The target is the rRNA biogenesis protein rrp5 from Bacillota, possibly just one domain of it: MKATLQVARDLRKLADSIEALAKEQQVDGAEVVTKNKKPSFKEVRGALAALSQSGKQKEVKELITGFGAKKLSDIPEDKYAEILEKAGEI

The starting design is a 94-residue minibinder: NKAEKLFKKIEKQLKSIKKKVKALIKKADDDDDDDDDDDVDKIEVELFIGQMEAFEKILEKLGEKFNESQQKNAAKLRKLMEEILKDLEKLLNK

Modelled complex:
């Protein structure tokens, strides 16, 4: 089994536990959907990480590599809005 | 108390993640690669960082309603999360 897969599975279990804790405190584990005209790197990474956590890591990786990037920081800032728009379509 | 059980469960989960991330770092530090299928993808590491940061933000928001005991538990969890984030950043920069 790929070692990063083990980390990904553990992160999914952690997400379930944090969501359960949020419900116990009467706080929605609310979706963080930001519609910014100038999204930041952290907003892009956060949105893509949320999709990956929901089980769409393959689609997220394909989106990132489709912009010609080997890591998120390779994507120029003027493409952040486009990548977020396309991420919303996944 | 369900909340206390969840704090302990989350702590165990974070310790397990920390152990596995440290194993990834150790494997990456062993430059004598044995051609295994476990090549670390930097996109995956960045997504892990993003996931941990999202969890940290949620915990911070929950902290607005934590009592004193829960705040102590939350501080312990935040420390573990920060340790994991530092390890993930190290892995990303290899």
């Amino acid at each position: 089994m790929k070692a990063t897969l083990q980390v990904a599975r553990d992160l999914r279990k952690l997400a379930d536990s944090i969501e359960a804790l949020a419900k116990e405190q009467q706080v929605d584990g609310a979706e963080v959907v930001t519609k910014n005209k100038k999204p930041s790197f952290k907003e892009v990474r956060g949105a893509l990480a949320a999709l990956s956590q929901s089980g769409k890591q393959k689609e997220v990786k394909e989106l990132i590599t489709g912009f010609g990037a080997k890591k998120l920081s390779d994507i120029p800032e003027d493409k952040y809005a486009e990548i977020l728009e396309k991420a919303g379509e996944i | 108390n369900k909340a206390e059980k969840l704090f302990k469960k989350i702590e165990k989960q974070l310790k397990s993640i920390k152990k596995k991330v440290k194993a990834l770092i150790k494997k990456a530090d062993d430059d004598d690669d044995d051609d295994d299928d476990d090549d670390v993808d930097k996109i995956e590491v960045e997504l892990f960082i993003g996931q941990m940061e999202a969890f940290e933000k949620i915990l911070e928001k929950l902290g607005e309603k934590f009592n004193e005991s829960q705040q102590k538990n939350a501080a312990k969890l935040r420390k573990l999360m920060e340790e994991i984030l530092k390890d993930l950043e190290k892995l990303l920069n290899k």

The site has two parts. One is the target's long N-terminal helix, with a hydrophobic stripe of Val7, Leu11, Leu14, Ile18 and Leu21 bordered by Asp10, Ser17 and Glu24. The binder's first two helices lie along this stripe. The other, met by the binder's second helix and the loop before it, mixes the target's nonpolar Leu48, Val60, Ile64 and Leu72 with its basic Arg45, Lys61 and Lys71. None of these binders has been made or assayed, so all structures and binding effects are predictions.

Each candidate is built on the best design so far, the working design, and compared with it. The first is K20R, which is predicted to leave the stability of the complex about the same. Binder Lys20, in the first helix, rests against target Gln6 and forms a salt bridge with target Asp10. Arginine keeps the bridge, hydrogen-bonds to that glutamine and reaches target Val7, but binder Val21 and Leu24 lose contact with target Val7 and Thr4, respectively. The gains and losses may cancel, and lysine stays.

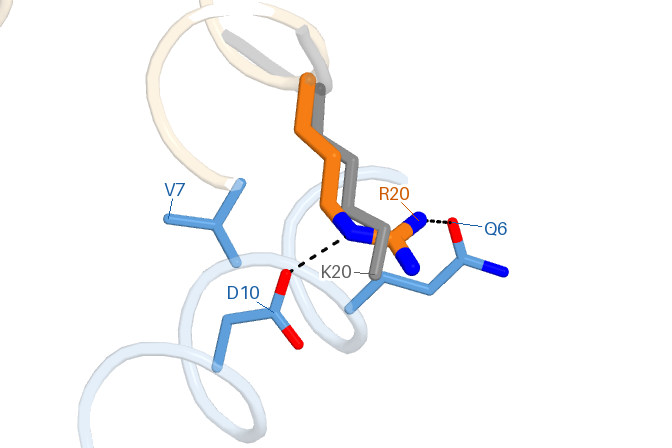
K20R beside target Gln6, Val7 and Asp10, with the old side chain in gray, the new one in orange and target residues in blue. The close-ups each come from a single predicted structure, whose polar contacts are dashed; the discussion ignores those that don't recur across predictions.

L62I has no appreciable predicted effect. Late in the binder's second helix, Leu62 lies against target Leu21, Ala22, Gln25 and Val27. Isoleucine, equally large but branched nearer the backbone, keeps all of these except Gln25. Either isomer seems able to cover the hydrophobic part of this patch, and the swap is not kept.

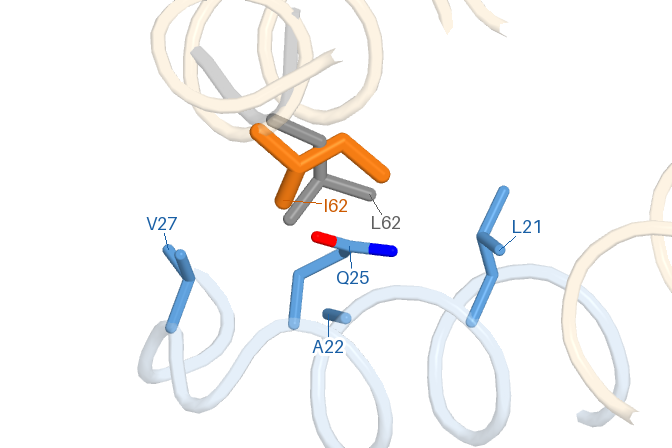
L62I among target Leu21, Ala22, Gln25 and Val27.

With D39A, predicted stability is essentially unchanged. Binder Asp39 belongs to the acidic loop between the first two helices, and neither it nor alanine makes a lasting contact with the target. That probably explains why its charge is not missed. The working design keeps aspartate.

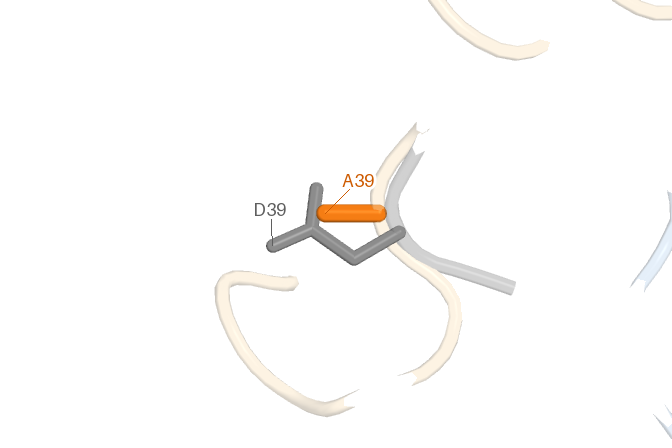
D39A in the binder's loop, with no target residue near enough to be drawn.

F66V is predicted to stabilize the complex. Binder Phe66 sits in the loop after the second helix and touches target Gln25, as does valine. Elsewhere, binder Lys20 parts from target Gln6, and binder Leu62 from target Ala22. A large aromatic ring may be unnecessary beside a polar residue at the rim, but the contacts do not explain the gain. This candidate becomes the working design.

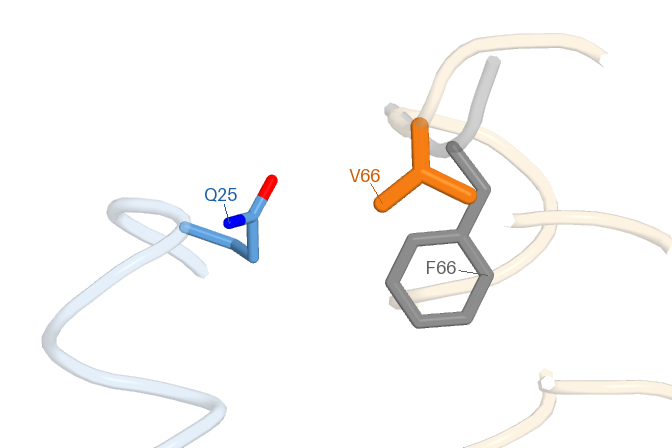
F66V next to target Gln25.

Q51R comes out about level in predicted stability. Binder Gln51, midway along the second helix, lies against target Ala49 and Gln53. Arginine retains both, extends to target Ala50 and pairs with target Glu31, while binder Glu44 gains a hydrogen bond to target Gln57. A new salt bridge need not pay off, since ordering and desolvating a long charged side chain has a cost. Glutamine stays.

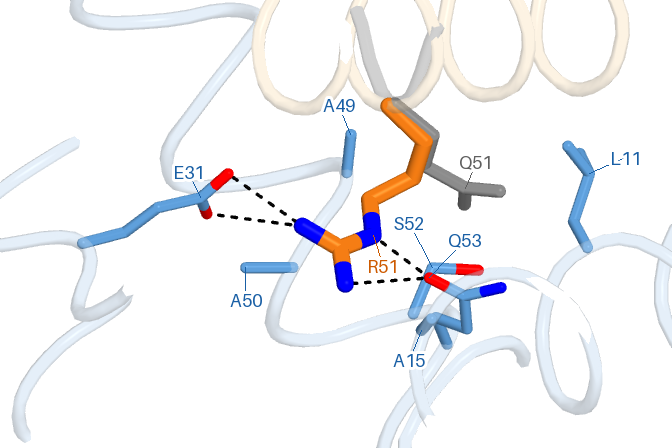
Q51R with target Glu31, Ala49, Ala50 and Gln53 among the surrounding residues.

F55L is predicted neither to stabilize nor to destabilize the complex. From the second helix, binder Phe55 covers target Leu14, Ala15 and Ile18 on the hydrophobic stripe. Leucine reaches the same residues, and binder Leu62 regains target Ala22. The position appears to need nonpolar bulk more than an aromatic ring, though with no advantage the swap is dropped.

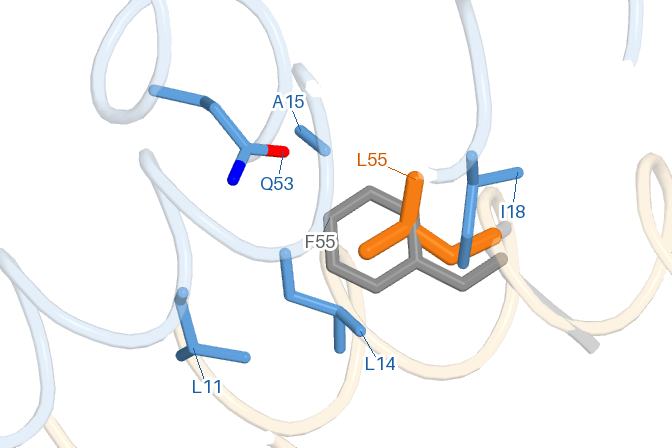
F55L near target Leu11, Leu14, Ala15, Ile18 and Gln53.

Next comes K2R, with little predicted change. At the start of the first helix, binder Lys2 leans on target Glu24, and arginine does likewise. One long, positive side chain apparently serves as well as the other at this edge, so lysine remains.

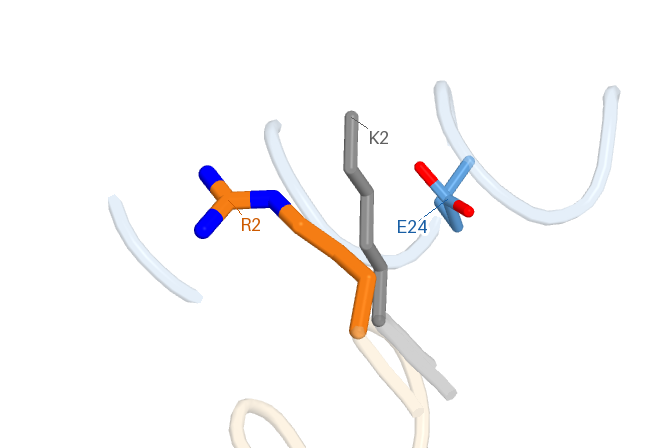
K2R beside target Glu24.

For K2N, the prediction is also neutral. The shorter, uncharged asparagine only grazes target Glu24, where lysine lies against it. Loosening that contact has no evident cost, which suggests it contributes little. The working design is unchanged.

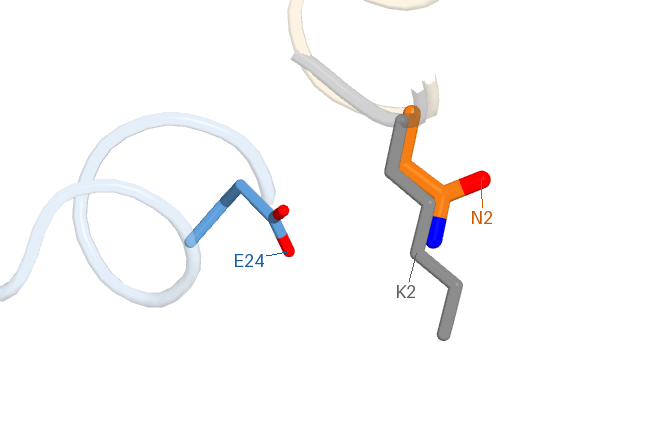
K2N beside target Glu24.

The E46D swap is predicted to stabilize the complex. Early in the second helix, binder Glu46 contacts target Lys71 and Leu72 and hydrogen-bonds to the backbone of that leucine. Aspartate keeps the leucine contact and the backbone bond, but trades target Lys71 for packing and a salt bridge with target Arg45. Binder Glu44 also picks up a salt bridge to target Lys2, and binder Gln51 a hydrogen bond to target Gln53.

The likely reason is geometry: an acid shorter by one methylene can serve both the backbone and the arginine, with less flexibility to lose on binding. Asp46 joins Val66 in the working design.

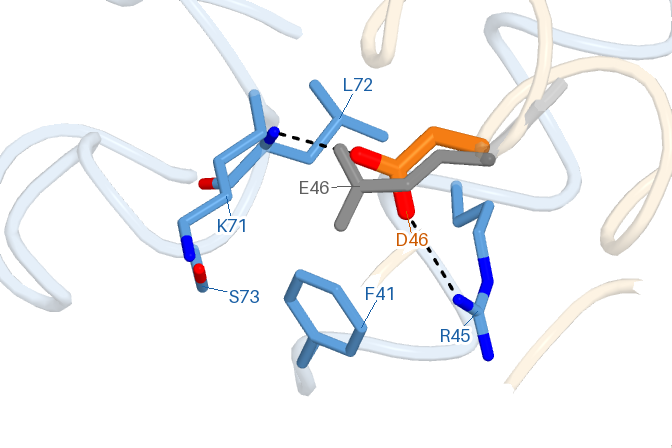
E46D with target Phe41, Arg45, Lys71, Leu72 and Ser73.

D41G+E44A+E53D+I58A is predicted to destabilize the complex severely. The binder cannot be placed reliably on the target, so only the old contacts are available. Binder Asp41 and Glu44 both pair with target Lys61, and that glutamate also engages target Lys2 and Thr4. Binder Glu53 pairs with target Arg45, while binder Ile58 covers target Ile18 and Gly29. Removing or shortening the acids while trimming a hydrophobic side chain plausibly undermines both parts of the site, but no single swap can be blamed. All are discarded.

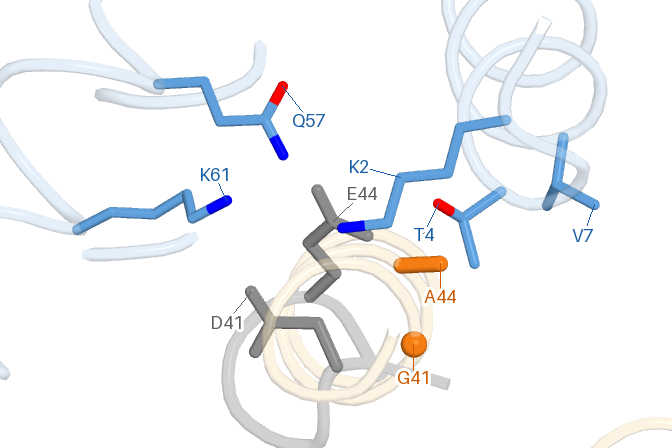
E44A and D41G laid onto the earlier design's pose, near target Lys2, Thr4, Val7, Gln57 and Lys61.

For L6R+I17T+L24M+D46R, the prediction is a large destabilization. The binder shifts on the target. In its first helix, Arg6 keeps leucine's contacts with target Ala20 and Leu21 and adds a salt bridge to target Glu24, while Met24 touches target Thr4 as well as Ala3. Binder Thr17, however, only skims target Asp10, Leu11 and Leu14, where isoleucine packs, and binder Arg46 has no stable partner at all.

Some new packing appears elsewhere, but the bridge from binder Asp41 to target Lys61 is among the further losses. A polar residue on the stripe and a positive charge near target Arg45 are reasonable suspects, though neither is tested alone. The candidate is rejected.

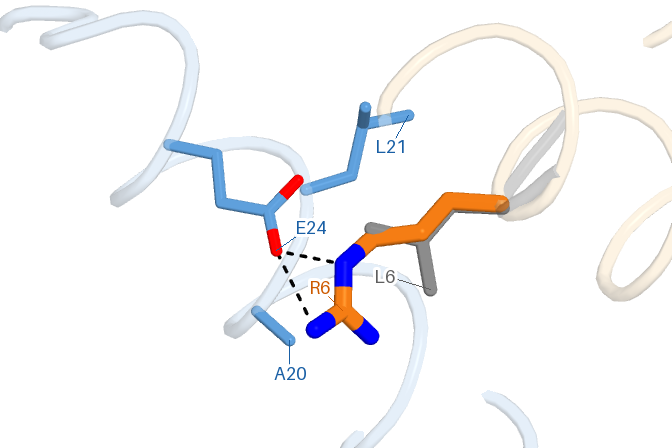
L6R near target Ala20, Leu21 and Glu24, with the old binder laid onto the new pose.

A54N leaves predicted stability roughly where it is. Binder Ala54, in the second helix, has no consistent target contact, whereas asparagine hydrogen-bonds to the backbone of target Gly46. Meanwhile binder Lys65 gains a bond to the backbone of target Gln26, but the one between binder Gln51 and target Gln53 disappears, so this may be an even trade. Alanine stays.

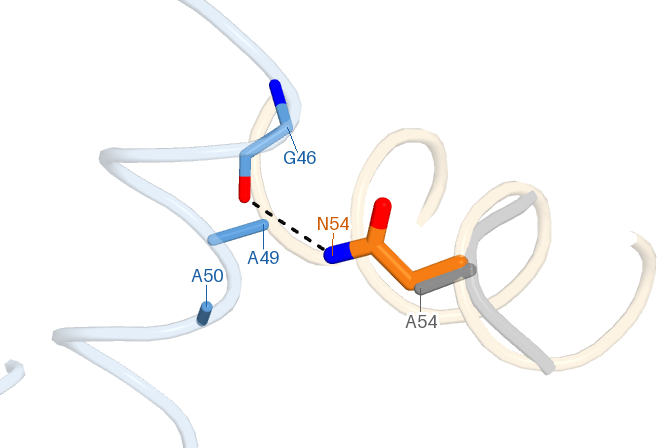
A54N near target Gly46, Ala49 and Ala50.

K9R makes no real difference to the prediction. At this position in the binder's first helix, lysine and arginine alike only brush target Ser17, and the charge is conserved. Binder Gln51 again loses its hydrogen bond to target Gln53, with no apparent penalty. The working design stays as it is.

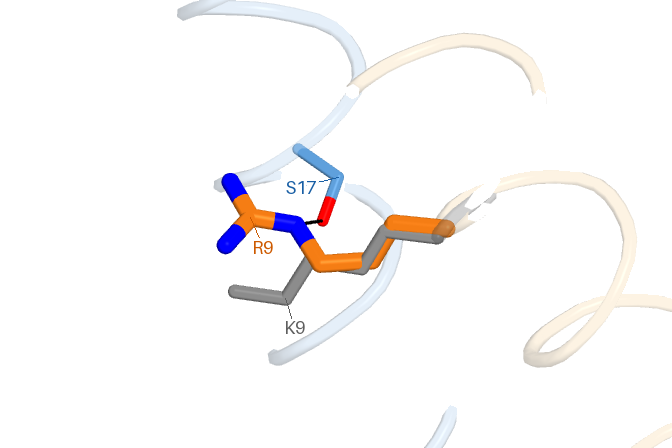
K9R beside target Ser17.

D46Q+L47I+I49W+K61Y, all in the binder's second helix, is predicted to destabilize the complex greatly. Binder Gln46 gives up target Arg45 and Leu72 for target Lys70 and Lys71. Binder Leu47 nestles against target Leu48, Ala49 and Val60, but isoleucine holds no lasting contact. Binder Ile49 touches target Arg45, whereas the bulky tryptophan meets target Lys71 and Ser73. Binder Tyr61 keeps target Val27 but replaces lysine's salt bridge to target Glu31 with a hydrogen bond. Losing both the hold on target Arg45 and the leucine's packing probably matters, though the swaps cannot be separated. None is kept.

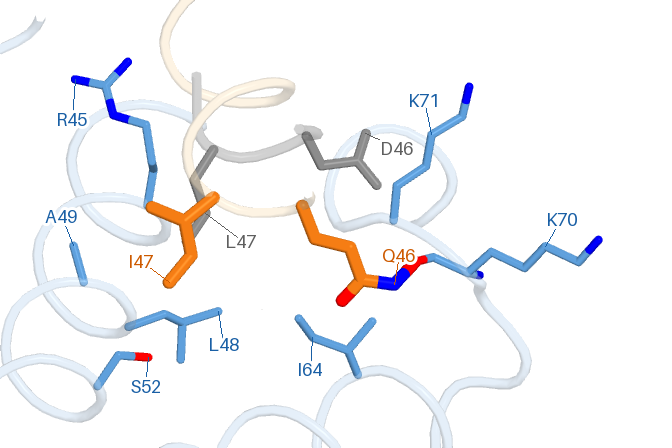
D46Q and L47I near target Arg45, Leu48, Ala49, Ile64, Lys70 and Lys71.

K9R+K12S+Q51R+L62I is predicted to stabilize the complex. Binder Arg9 hardly reaches target Ser17, and binder position 12, also in the first helix, has no regular contact as lysine or serine. Binder Arg51 keeps glutamine's contacts, including the hydrogen bond to target Gln53, and adds target Ala50. Binder Ile62 adds target Ala22 to those leucine makes. Elsewhere, binder Lys20 regains target Gln6, while binder Ile17, Val21 and Glu44 lose target Leu11, Val7 and Lys2, respectively.

The extra packing along the second helix may help. However, K9R, Q51R and L62I are each neutral when tried singly, and K12S is never tried alone, so the credit belongs to the set. All four are carried forward.

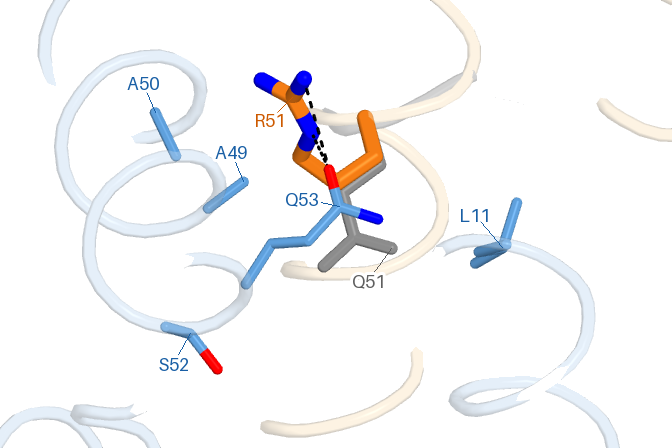
Q51R near target Leu11, Ala49, Ala50, Ser52 and Gln53.

K2R on this working design is predicted to change little. Arginine keeps the contact that binder Lys2 makes with target Glu24 and this time forms a salt bridge too. An ion pair at the rim competes with water, which may be why it adds nothing noticeable. Lysine is retained.

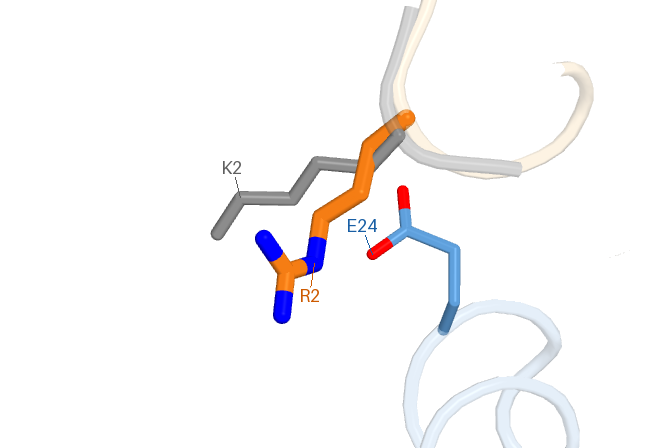
K2R next to target Glu24.

F48L is predicted to destabilize the complex. From the second helix, binder Phe48 spans target Thr4, Val7, Ala8 and Leu11. Leucine no longer reaches the threonine. Binder Glu44 also loses its hydrogen bond to that residue and its packing against target Lys61, and binder Ser16 its bond to target Asp10. Binder Val21 and Phe55 gain some packing, apparently too little to compensate. The broad ring likely fills this end of the stripe better, so phenylalanine stays.

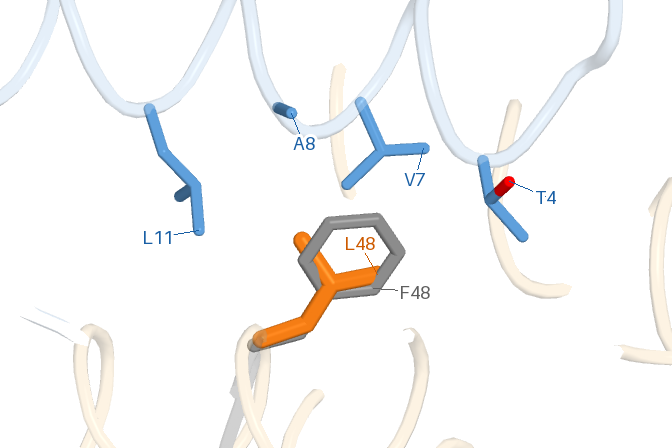
F48L against target Thr4, Val7, Ala8 and Leu11.

With K20R on the current working design, predicted stability holds about steady. Arginine preserves the salt bridge from binder Lys20 to target Asp10, adding a hydrogen bond to target Gln6 and contact with target Val7. Binder Ser16 loses its bond to that aspartate, perhaps offsetting the additions. The swap is dropped.

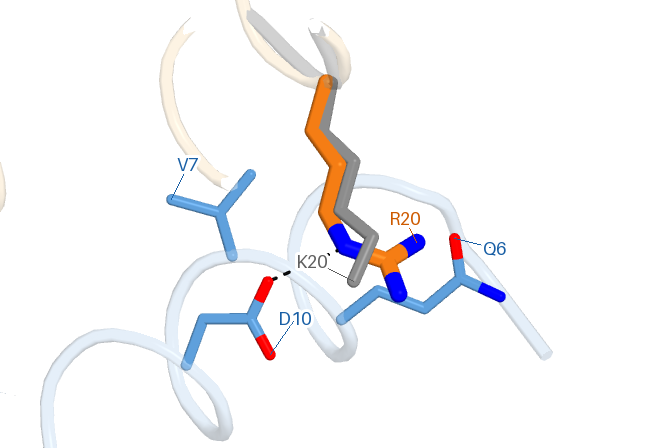
K20R with target Gln6, Val7 and Asp10.

A54N on the current working design is predicted to destabilize the complex. Binder Ala54 only grazes target Glu31, while asparagine again bonds to the backbone of target Gly46. Now, though, binder Arg51 loses target Ala50 and, along with binder Ile17, picks up target Leu11. The same swap is neutral with glutamine at position 51, so asparagine may crowd the longer arginine one helical turn away. Alanine stays.

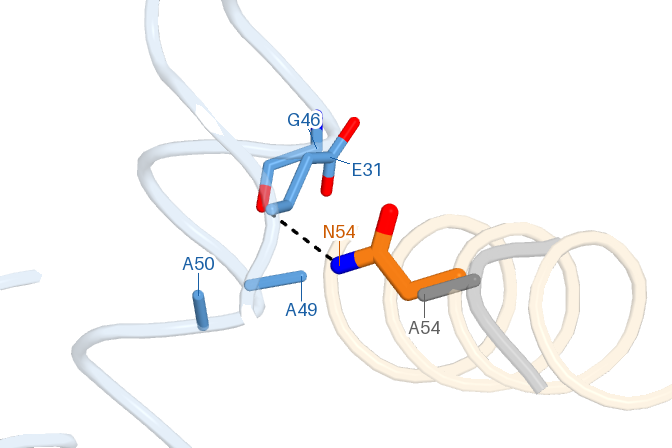
A54N near target Glu31, Gly46, Ala49 and Ala50.

The best design overall carries K9R+K12S+E46D+Q51R+L62I+F66V. It is predicted to form a far more stable complex than the starting design, with a confidently modelled interface: NKAEKLFKRIESQLKSIKKKVKALIKKADDDDDDDDDDDVDKIEVDLFIGRMEAFEKILEKIGEKVNESQQKNAAKLRKLMEEILKDLEKLLNK

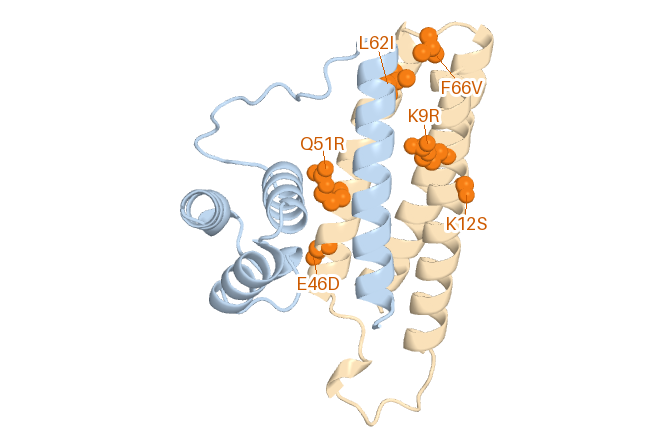
The whole final complex, with the target in pale blue, the binder in pale orange and the side chains that differ from the start as orange spheres.

Against the target's hydrophobic stripe, the predictions favor a continuous nonpolar face: binder Leu6, Phe7, Ile10, Leu14 and Ile17 on the first helix, and Phe48, Met52, Phe55, Ile58 and Ile62 on the second. Position 48 prefers phenylalanine to leucine, position 55 accepts either, and position 66 at the rim does better with valine than phenylalanine. Lysine or arginine at binder position 20 can pair with target Asp10.

On the basic part of the site, they favor acids around binder Leu47: Asp41 and Glu44 facing target Lys61, and Asp46 and Glu53 facing target Arg45, with aspartate preferred over glutamate at 46. Binder Arg51 is favored as part of a set, with alanine rather than asparagine beside it at 54. Extra salt bridges at the edges bring little predicted benefit. Above all, the predictions argue against combinations that strip away those acids while shrinking, reshaping or making polar the hydrophobic residues at binder positions 17, 47 and 58.